A minibinder against an N-acetyltransferase domain from Wolinella succinogenes

A glycine lies on the face of one target helix, leaving room between the bulky side chains of a tyrosine and an arginine. The site runs from this helix to the N-terminal strand of the target, an N-acetyltransferase domain-containing protein from Wolinella succinogenes. Every structure and every effect on binding described here is computed, not measured.

Target sequence: MFEISHATPGDSKEAVGLLREAMGEIAMTLTQESDEERILSALEEYFKNPSTRIGYPRVWLYREKDEILGAINLYLGDEAKRLDEAILESIRNRGKHLEALEVECEEGDLYIDSIAVSPKARGRGIAKKLIEHAYGEARRLGASQLSLVVDCDKIEVKEYYARLGFVTEGEKWLGGHLYYRMKKPLV

Starting binder, 63 residues: MELSEEERRLFLAVLDRLDREGYDPSKIRDIIFFFDENIVYVEVENGGRDVYFIFDIDELRKE

In silico complex, binder last:
Amino acid sequence: MFEISHATPGDSKEAVGLLREAMGEIAMTLTQESDEERILSALEEYFKNPSTRIGYPRVWLYREKDEILGAINLYLGDEAKRLDEAILESIRNRGKHLEALEVECEEGDLYIDSIAVSPKARGRGIAKKLIEHAYGEARRLGASQLSLVVDCDKIEVKEYYARLGFVTEGEKWLGGHLYYRMKKPLV
Amino acid sequence: MELSEEERRLFLAVLDRLDREGYDPSKIRDIIFFFDENIVYVEVENGGRDVYFIFDIDELRKE
């Protein structure tokens, strides 16, 4: 039997290792690093800092017999600006400069920032269970909808979310790439 | 506020499932039925932390 629970600071290496793969090029923007070891180190610091958008209080882990097989990062769109300021402050503290992070979500959202499944456990429906956890979290938090963005080049991913009831609402430019904004209203 | 007969049966099935897996059914914090998605979402307190379970309704109906 599986369980889902909040990440703790002690989970940082495993959780960040999973989430890093899901972030792709966005990880370089969030950290302002280009070296993989430095990217991972910065993400671990963000994870351990509860004020950031990828801080451990906003990460849930899928576990089987204490083995971490998946992760989901969720945050309210209403908090996104504050959570981004924590990231910008961390960047400044490392002697780097970024004026602002691009807005990925909207007020009223519970935003699915990233979902990651361990390579050894793919094809077992773990991503779907993490998304279903987000249904419950959105209801508990009183969010109007779940939302996410999908790179326009990833048609199969867009079709997957469409089968789960997400609908395309609009488009966003993020990091020089066009993304579809998709949402699932919660009744 | 009143549960339907089906919701009541699903609720009892969830209680039995949690008990068999070693979780205290009296520690359920919340339970939400998502019939359109065919799931029951359950929050349980365990050892001072919250743990979440998701059960398929069709699987619960077999119990």
């Amino acid at each position: 039997m599986f369980e889902i629970s909040h990440a703790t600071p002690g989970d940082s290496k495993e959780a960040v290792g999973l989430l890093r793969e899901a972030m792709g090029e966005i990880a370089m923007t969030l950290t302002q690093e280009s070296d993989e070891e430095r990217i991972l180190s910065a993400l671990e610091e963000y994870f351990k800092n509860p004020s950031t958008r990828i801080g451990y209080p906003r990460v849930w882990l899928y576990r089987e017999k204490d083995e971490i097989l998946g992760a989901i990062n969720l945050y309210l769109g209403d908090e996104a600006k504050r959570l981004d300021e924590a990231i910008l402050e961390s960047i400044r503290n490392r002697g780097k400069h970024l004026e602002a992070l691009e807005v990925e979500c909207e007020e009223g959202d519970l935003y699915i920032d990233s979902i990651a499944v361990s390579p050894k456990a793919r094809g077992r429906g773990i991503a779907k269970k993490l998304i279903e956890h987000a249904y419950g979290e959105a209801r508990r938090l009183g969010a109007s909808q779940l939302s996410l963005v999908v790179d326009c080049d990833k048609i199969e991913v867009k079709e997957y979310y469409a089968r789960l009831g997400f609908v395309t609402e609009g488009e966003k430019w993020l990091g020089g790439h066009l993304y579809y904004r998709m949402k699932k209203p919660l009744v | 506020m009143e549960l339907s007969e089906e919701e009541r049966r699903l609720f009892l099935a969830v209680l039995d499932r949690l008990d068999r897996e070693g979780y205290d059914p009296s520690k359920i914090r919340d339970i939400i039925f998502f019939f359109d998605e065919n799931i029951v979402y359950v929050e349980v307190e365990n050892g001072g932390r919250d743990v979440y379970f998701i059960f398929d309704i069709d699987e619960l109906r077999k119990e």

The binder's third strand pairs with the target's N-terminal strand, while its first two strands face the helix around Gly136. Each candidate is made from the incumbent, the best design so far, and compared with it.

R49I is worth a look, because it greatly impairs predicted binding. Binder Arg49, on the third strand, forms a salt bridge with target Glu3 and a hydrogen bond with Ser5, despite lying near the like-charged Arg63. Isoleucine can make neither bond, which may be why the candidate has no reliable docked structure. The starting design remains the incumbent.

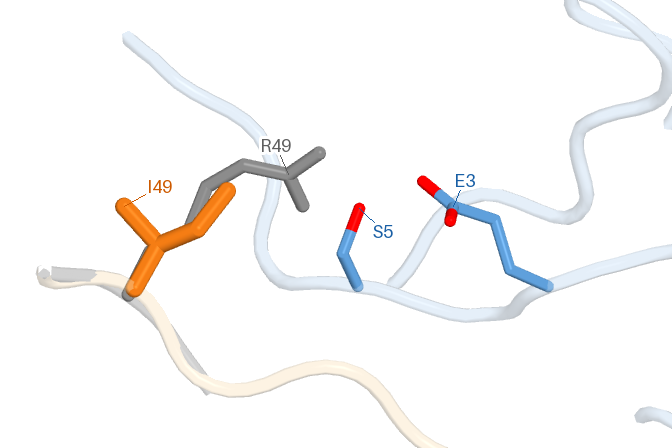
R49I laid onto the earlier design's pose near target Glu3 and Ser5, with the old side chain gray, the new one orange and target residues blue. Dashes in these pictures mark polar contacts in a single prediction; the discussion ignores those that don't recur across predictions.

The paired L15K and V51I substitutions enhance predicted affinity. Position 15, in the binder's first helix, makes no lasting target contact as either residue. On the third strand, Ile51 rests against target Glu3 as valine did, perhaps filling the space better, though neither mutation can be credited alone. Arg49 loses its salt bridge to Glu3, so that bond appears dispensable. This candidate becomes the incumbent.

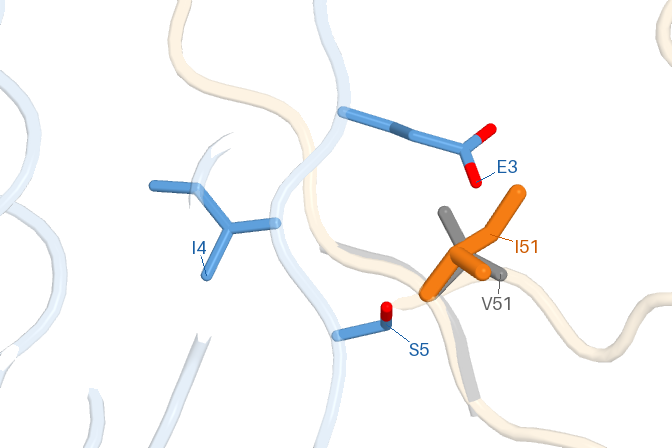
V51I beside target Glu3, Ile4 and Ser5.

With F34L applied, predicted binding is reduced. Binder Phe34, on the first strand, lies across target Tyr135, Gly136 and Arg139. Leucine keeps the flanking contacts but misses the glycine, suggesting that a flat ring covers this spot better. Elsewhere, binder Tyr41 gains contact with target Glu137 and the Arg49 salt bridge returns, while binder Ile54 leaves target Lys129. Phenylalanine stays.

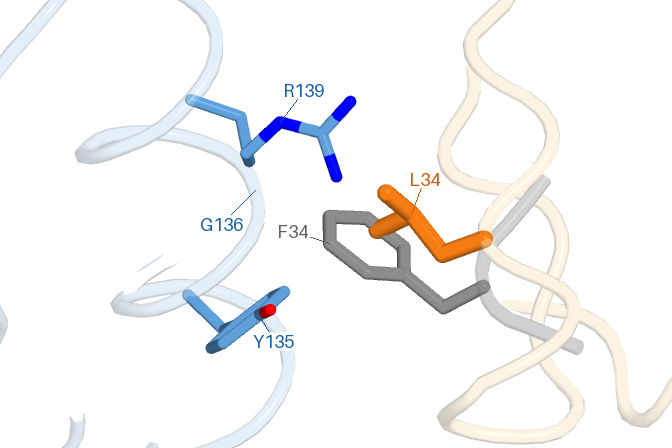
F34L with target Tyr135, Gly136 and Arg139.

E37D deserves a look, because it severely weakens modelled binding. From a binder loop, Glu37 leans on target Tyr135 and forms a salt bridge with Lys184. Aspartate keeps the charge but is one methylene shorter, and no dependable pose emerges. Reach probably matters here, and the mutation is dropped.

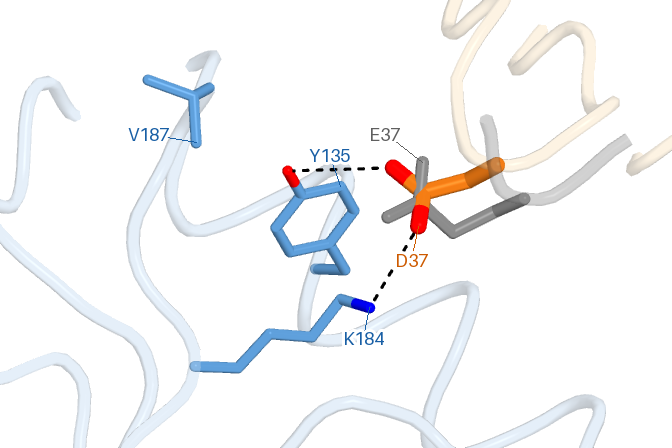
E37D near target Tyr135, Lys184 and Val187.

The Y52I substitution sharply reduces predicted affinity. Binder Tyr52 pairs its backbone with target Ile4, nestles against Ile4, Trp60 and His133, and hydrogen bonds to Arg140. Isoleucine could still pair as a strand but lacks the ring and hydroxyl, a likely reason the complex is no longer modelled with confidence. Tyrosine is retained.

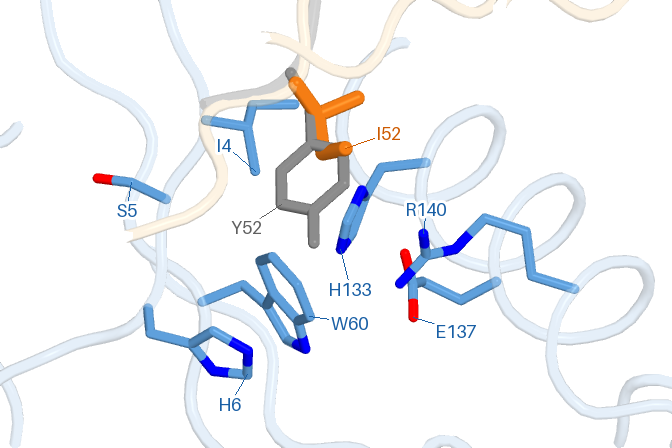
Y52I among target Ile4, Ser5, His6, Trp60, His133, Glu137 and Arg140.

With Y23Q and D30S applied, binding is expected to be much reduced. Binder Tyr23 hydrogen bonds from a loop to target Glu3, whereas Asp30, on the first strand, has no persistent target contact. The candidate's placement is uncertain. Losing the tyrosine is the more obvious explanation, but the two mutations are not tested separately, and neither is kept.

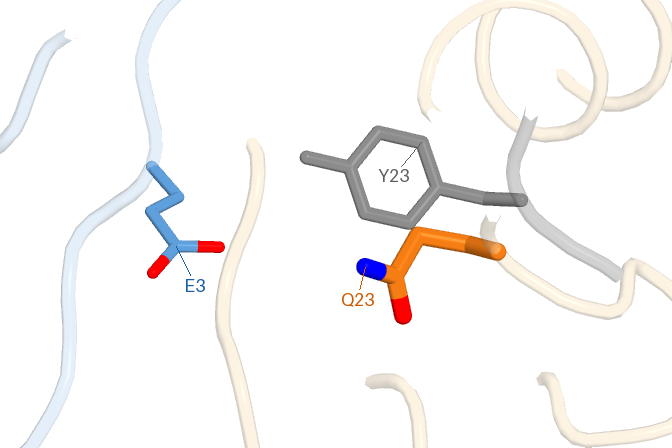
Y23Q beside target Glu3.

E21Q merits a look, because it strongly impairs computed binding. Glu21, in the binder's first helix, only grazes target Met1, yet replacing its acid with an amide leaves no trustworthy pose. So faint a contact does not explain the loss. The incumbent stands.

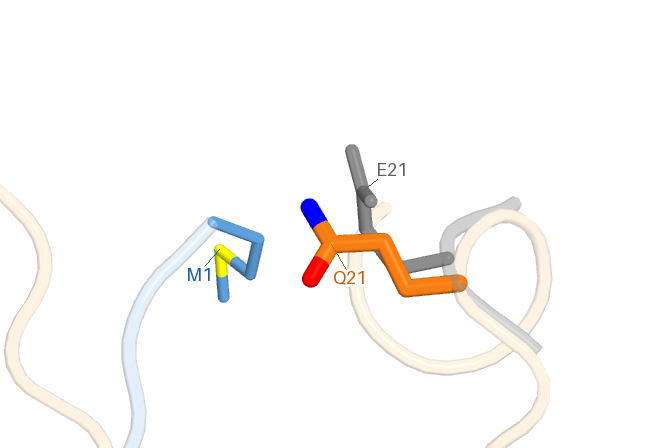
E21Q next to target Met1.

The E43A and D56W substitutions together greatly reduce predicted affinity. Binder Glu43, on the second strand, just brushes target Arg140, and Asp56, on the third, forms a salt bridge with Lys129. The candidate removes both acids from beside basic residues, adds a bulky ring and fails to dock convincingly. Either mutation could be responsible, and both are discarded.

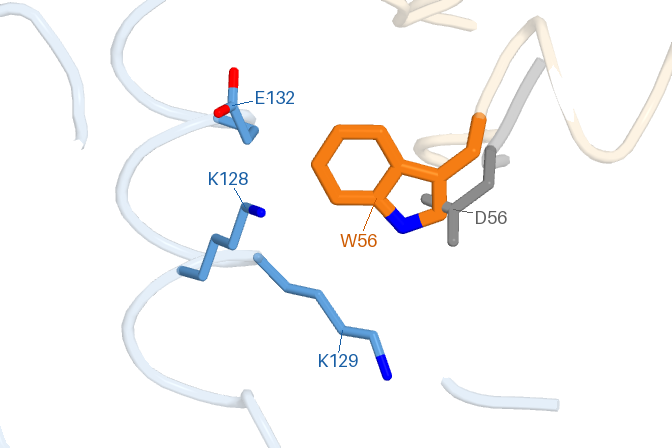
D56W near target Lys128, Lys129 and Glu132.

With I39P applied, modelled binding falls steeply. Binder Ile39 sits in the second strand against target Glu132. Proline lacks a backbone amide hydrogen and fits poorly within a sheet, so the lack of a credible pose may reflect a distorted binder as much as a lost contact. Isoleucine stays.

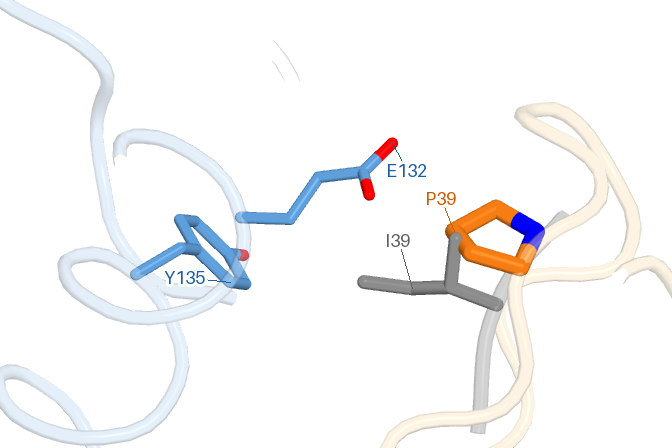
I39P facing target Glu132 and Tyr135.

I54Q is worth a look, because it badly impairs predicted binding. From the third strand, binder Ile54 presses against target Lys129, Glu132 and His133. Although these residues are polar, their carbon portions offer a surface that probably suits a compact hydrophobic side chain better than a flexible amide. No reliable complex results, and the incumbent is unchanged.

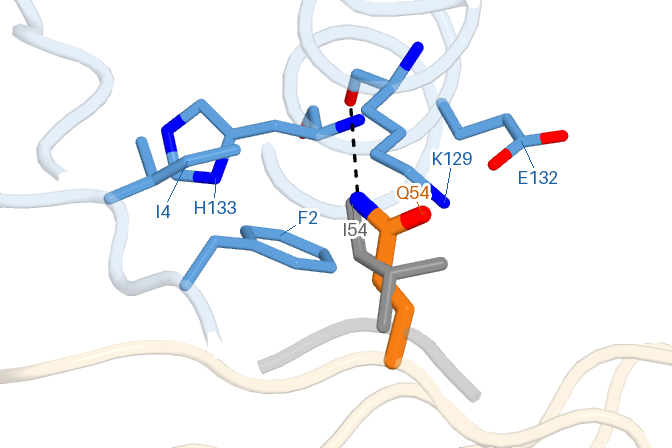
I54Q among target Phe2, Ile4, Lys129, Glu132 and His133.

The N46R substitution enhances predicted affinity. Asn46, on the binder's second strand, has no regular contact with the target, but the longer, positively charged arginine forms a salt bridge with target Glu3. That new pairing plausibly explains the gain. The candidate becomes the incumbent, carrying L15K, V51I and N46R.

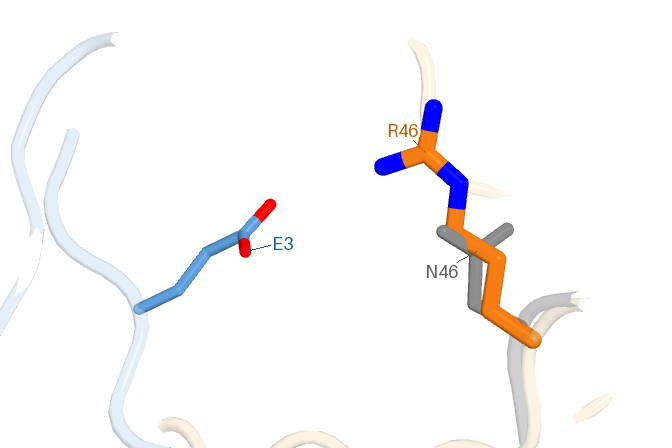
N46R with target Glu3.

With F34Y applied, binding is presumably much reduced, as the model finds no convincing pose. Tyrosine adds only a hydroxyl to the binder ring that covers target Tyr135, Gly136 and Arg139. There may be no room or hydrogen-bonding partner for it so close to the helix. Phe34 is kept.

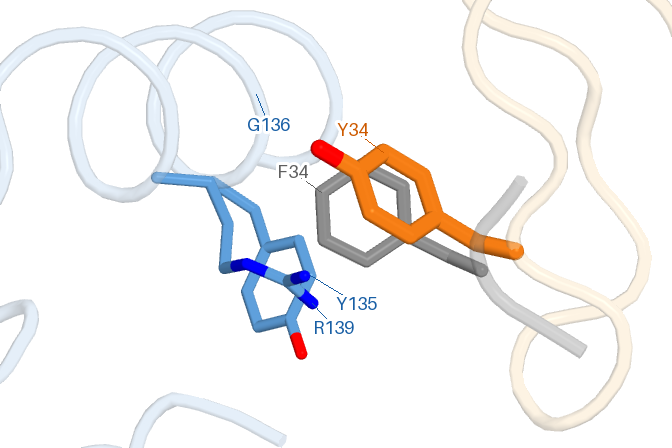
F34Y against target Tyr135, Gly136 and Arg139.

F53Q deserves a look, because it improves predicted binding. Binder Phe53, on the third strand, rests on target Met1, Phe2 and Glu3. Glutamine trades that packing for a hydrogen bond to the backbone of Phe2, suggesting that this end of the target chain suits a specific polar partner better than a large ring. The mutation joins the incumbent.

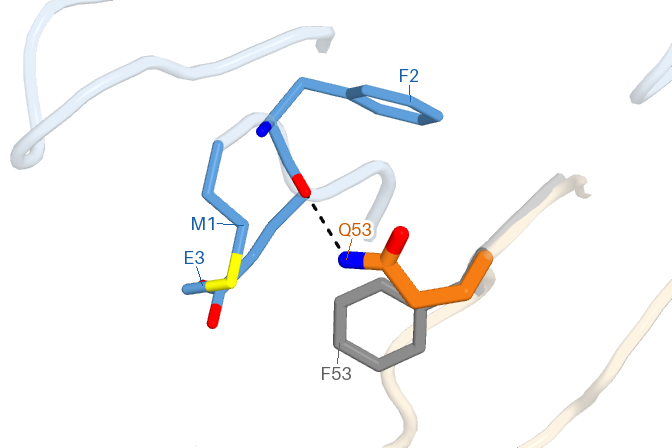
F53Q beside target Met1, Phe2 and Glu3.

The S4T substitution is roughly neutral with respect to predicted affinity. Position 4 lies in a loop near the binder's N-terminus, where neither residue steadily touches the target. The salt bridge between binder Arg49 and target Glu3 reappears without evident benefit. The mutation is not carried forward.

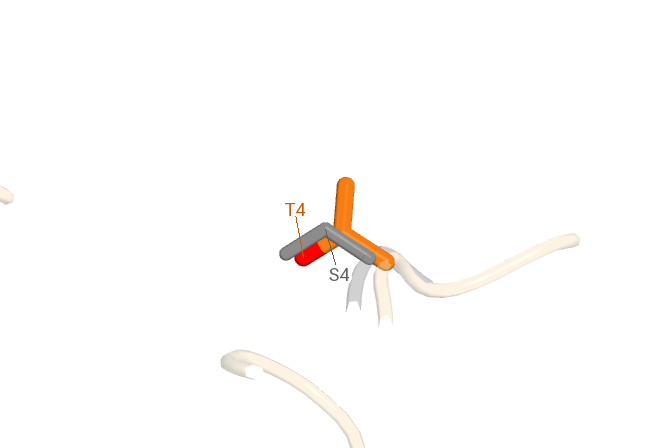
S4T, with no target residue close enough to be drawn.

With E21N and F34L applied, binding is presumably maintained, scoring about level with the incumbent in the model. Binder Asn21 contacts target Met1, as Glu21 now does, and Leu34 again misses Gly136. Binder Ile32, Tyr41 and Tyr52 gain contacts with target Arg140, Glu137 and His6, respectively. F34L alone was unfavorable earlier, so these contacts, E21N or the mutations adopted since may compensate. Position 21 does not seem to require a charge, which leaves E21Q unexplained. Neither mutation is adopted.

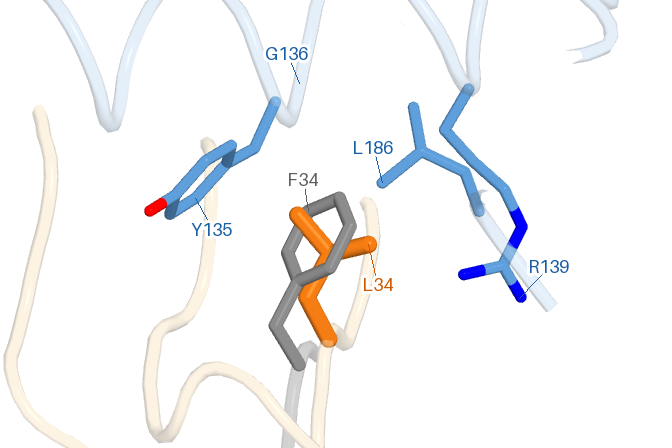
F34L near target Tyr135, Gly136, Arg139 and Leu186.

F34G is worth a look, because it greatly impairs predicted binding. Without a side chain, binder position 34 loses target Tyr135 and Gly136 and scarcely reaches Arg139, while binder Glu37 no longer packs against target Lys184. Ile32, Tyr41 and Tyr52 gain the same contacts as in the previous candidate, which evidently cannot make up for leaving the helix face uncovered. The incumbent holds.

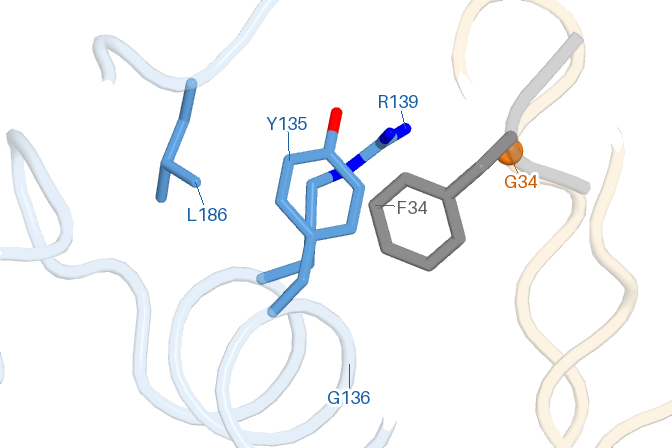
F34G near target Tyr135, Gly136, Arg139 and Leu186.

The best design overall carries L15K, N46R, V51I and F53Q. It is predicted to bind far better than the starting design, and its interface is modelled with confidence.

Final binder: MELSEEERRLFLAVKDRLDREGYDPSKIRDIIFFFDENIVYVEVERGGRDIYQIFDIDELRKE

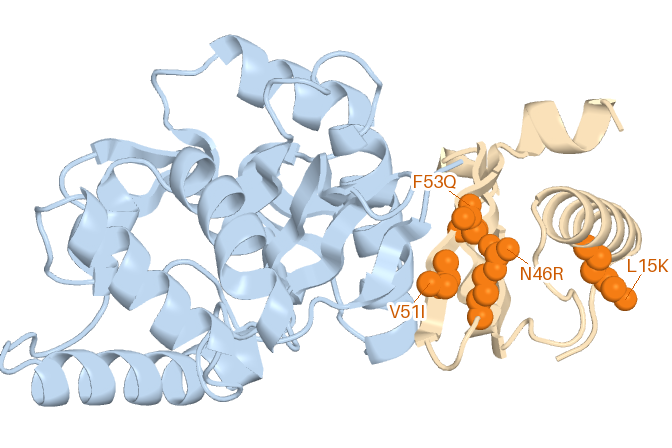
The final complex, with the target pale blue, the binder pale orange and side chains that differ from the start as orange spheres.

Along the target helix, the predictions favor close-fitting hydrophobic side chains: phenylalanine at binder position 34 over Gly136, isoleucine at 54 against Lys129, Glu132 and His133, and isoleucine at 39 against Glu132. Leucine at 34 is at best tolerated. Glutamate at 37 supplies the length and charge to meet target Lys184. Binder Ile32 and Tyr41 also contact the helix, but neither has been varied.

Along the target strand, the predictions favor backbone pairing with Ile4 through a tyrosine at binder position 52, whose ring lies against Trp60 and His133. Polar partners suit the surrounding positions: arginine at 46 for target Glu3, arginine at 49 for Ser5 and glutamine at 53 for the Phe2 backbone. Binder Tyr23 and Ile51 also meet Glu3, though the evidence for each comes from paired mutations.

The predictions argue against tyrosine or glycine at 34, aspartate at 37, proline at 39, isoleucine at 49 or 52, and glutamine at 21 or 54, as well as the pairs Y23Q with D30S and E43A with D56W. Even conservative changes can carry a large predicted cost at this site, so length and shape deserve as much attention as charge.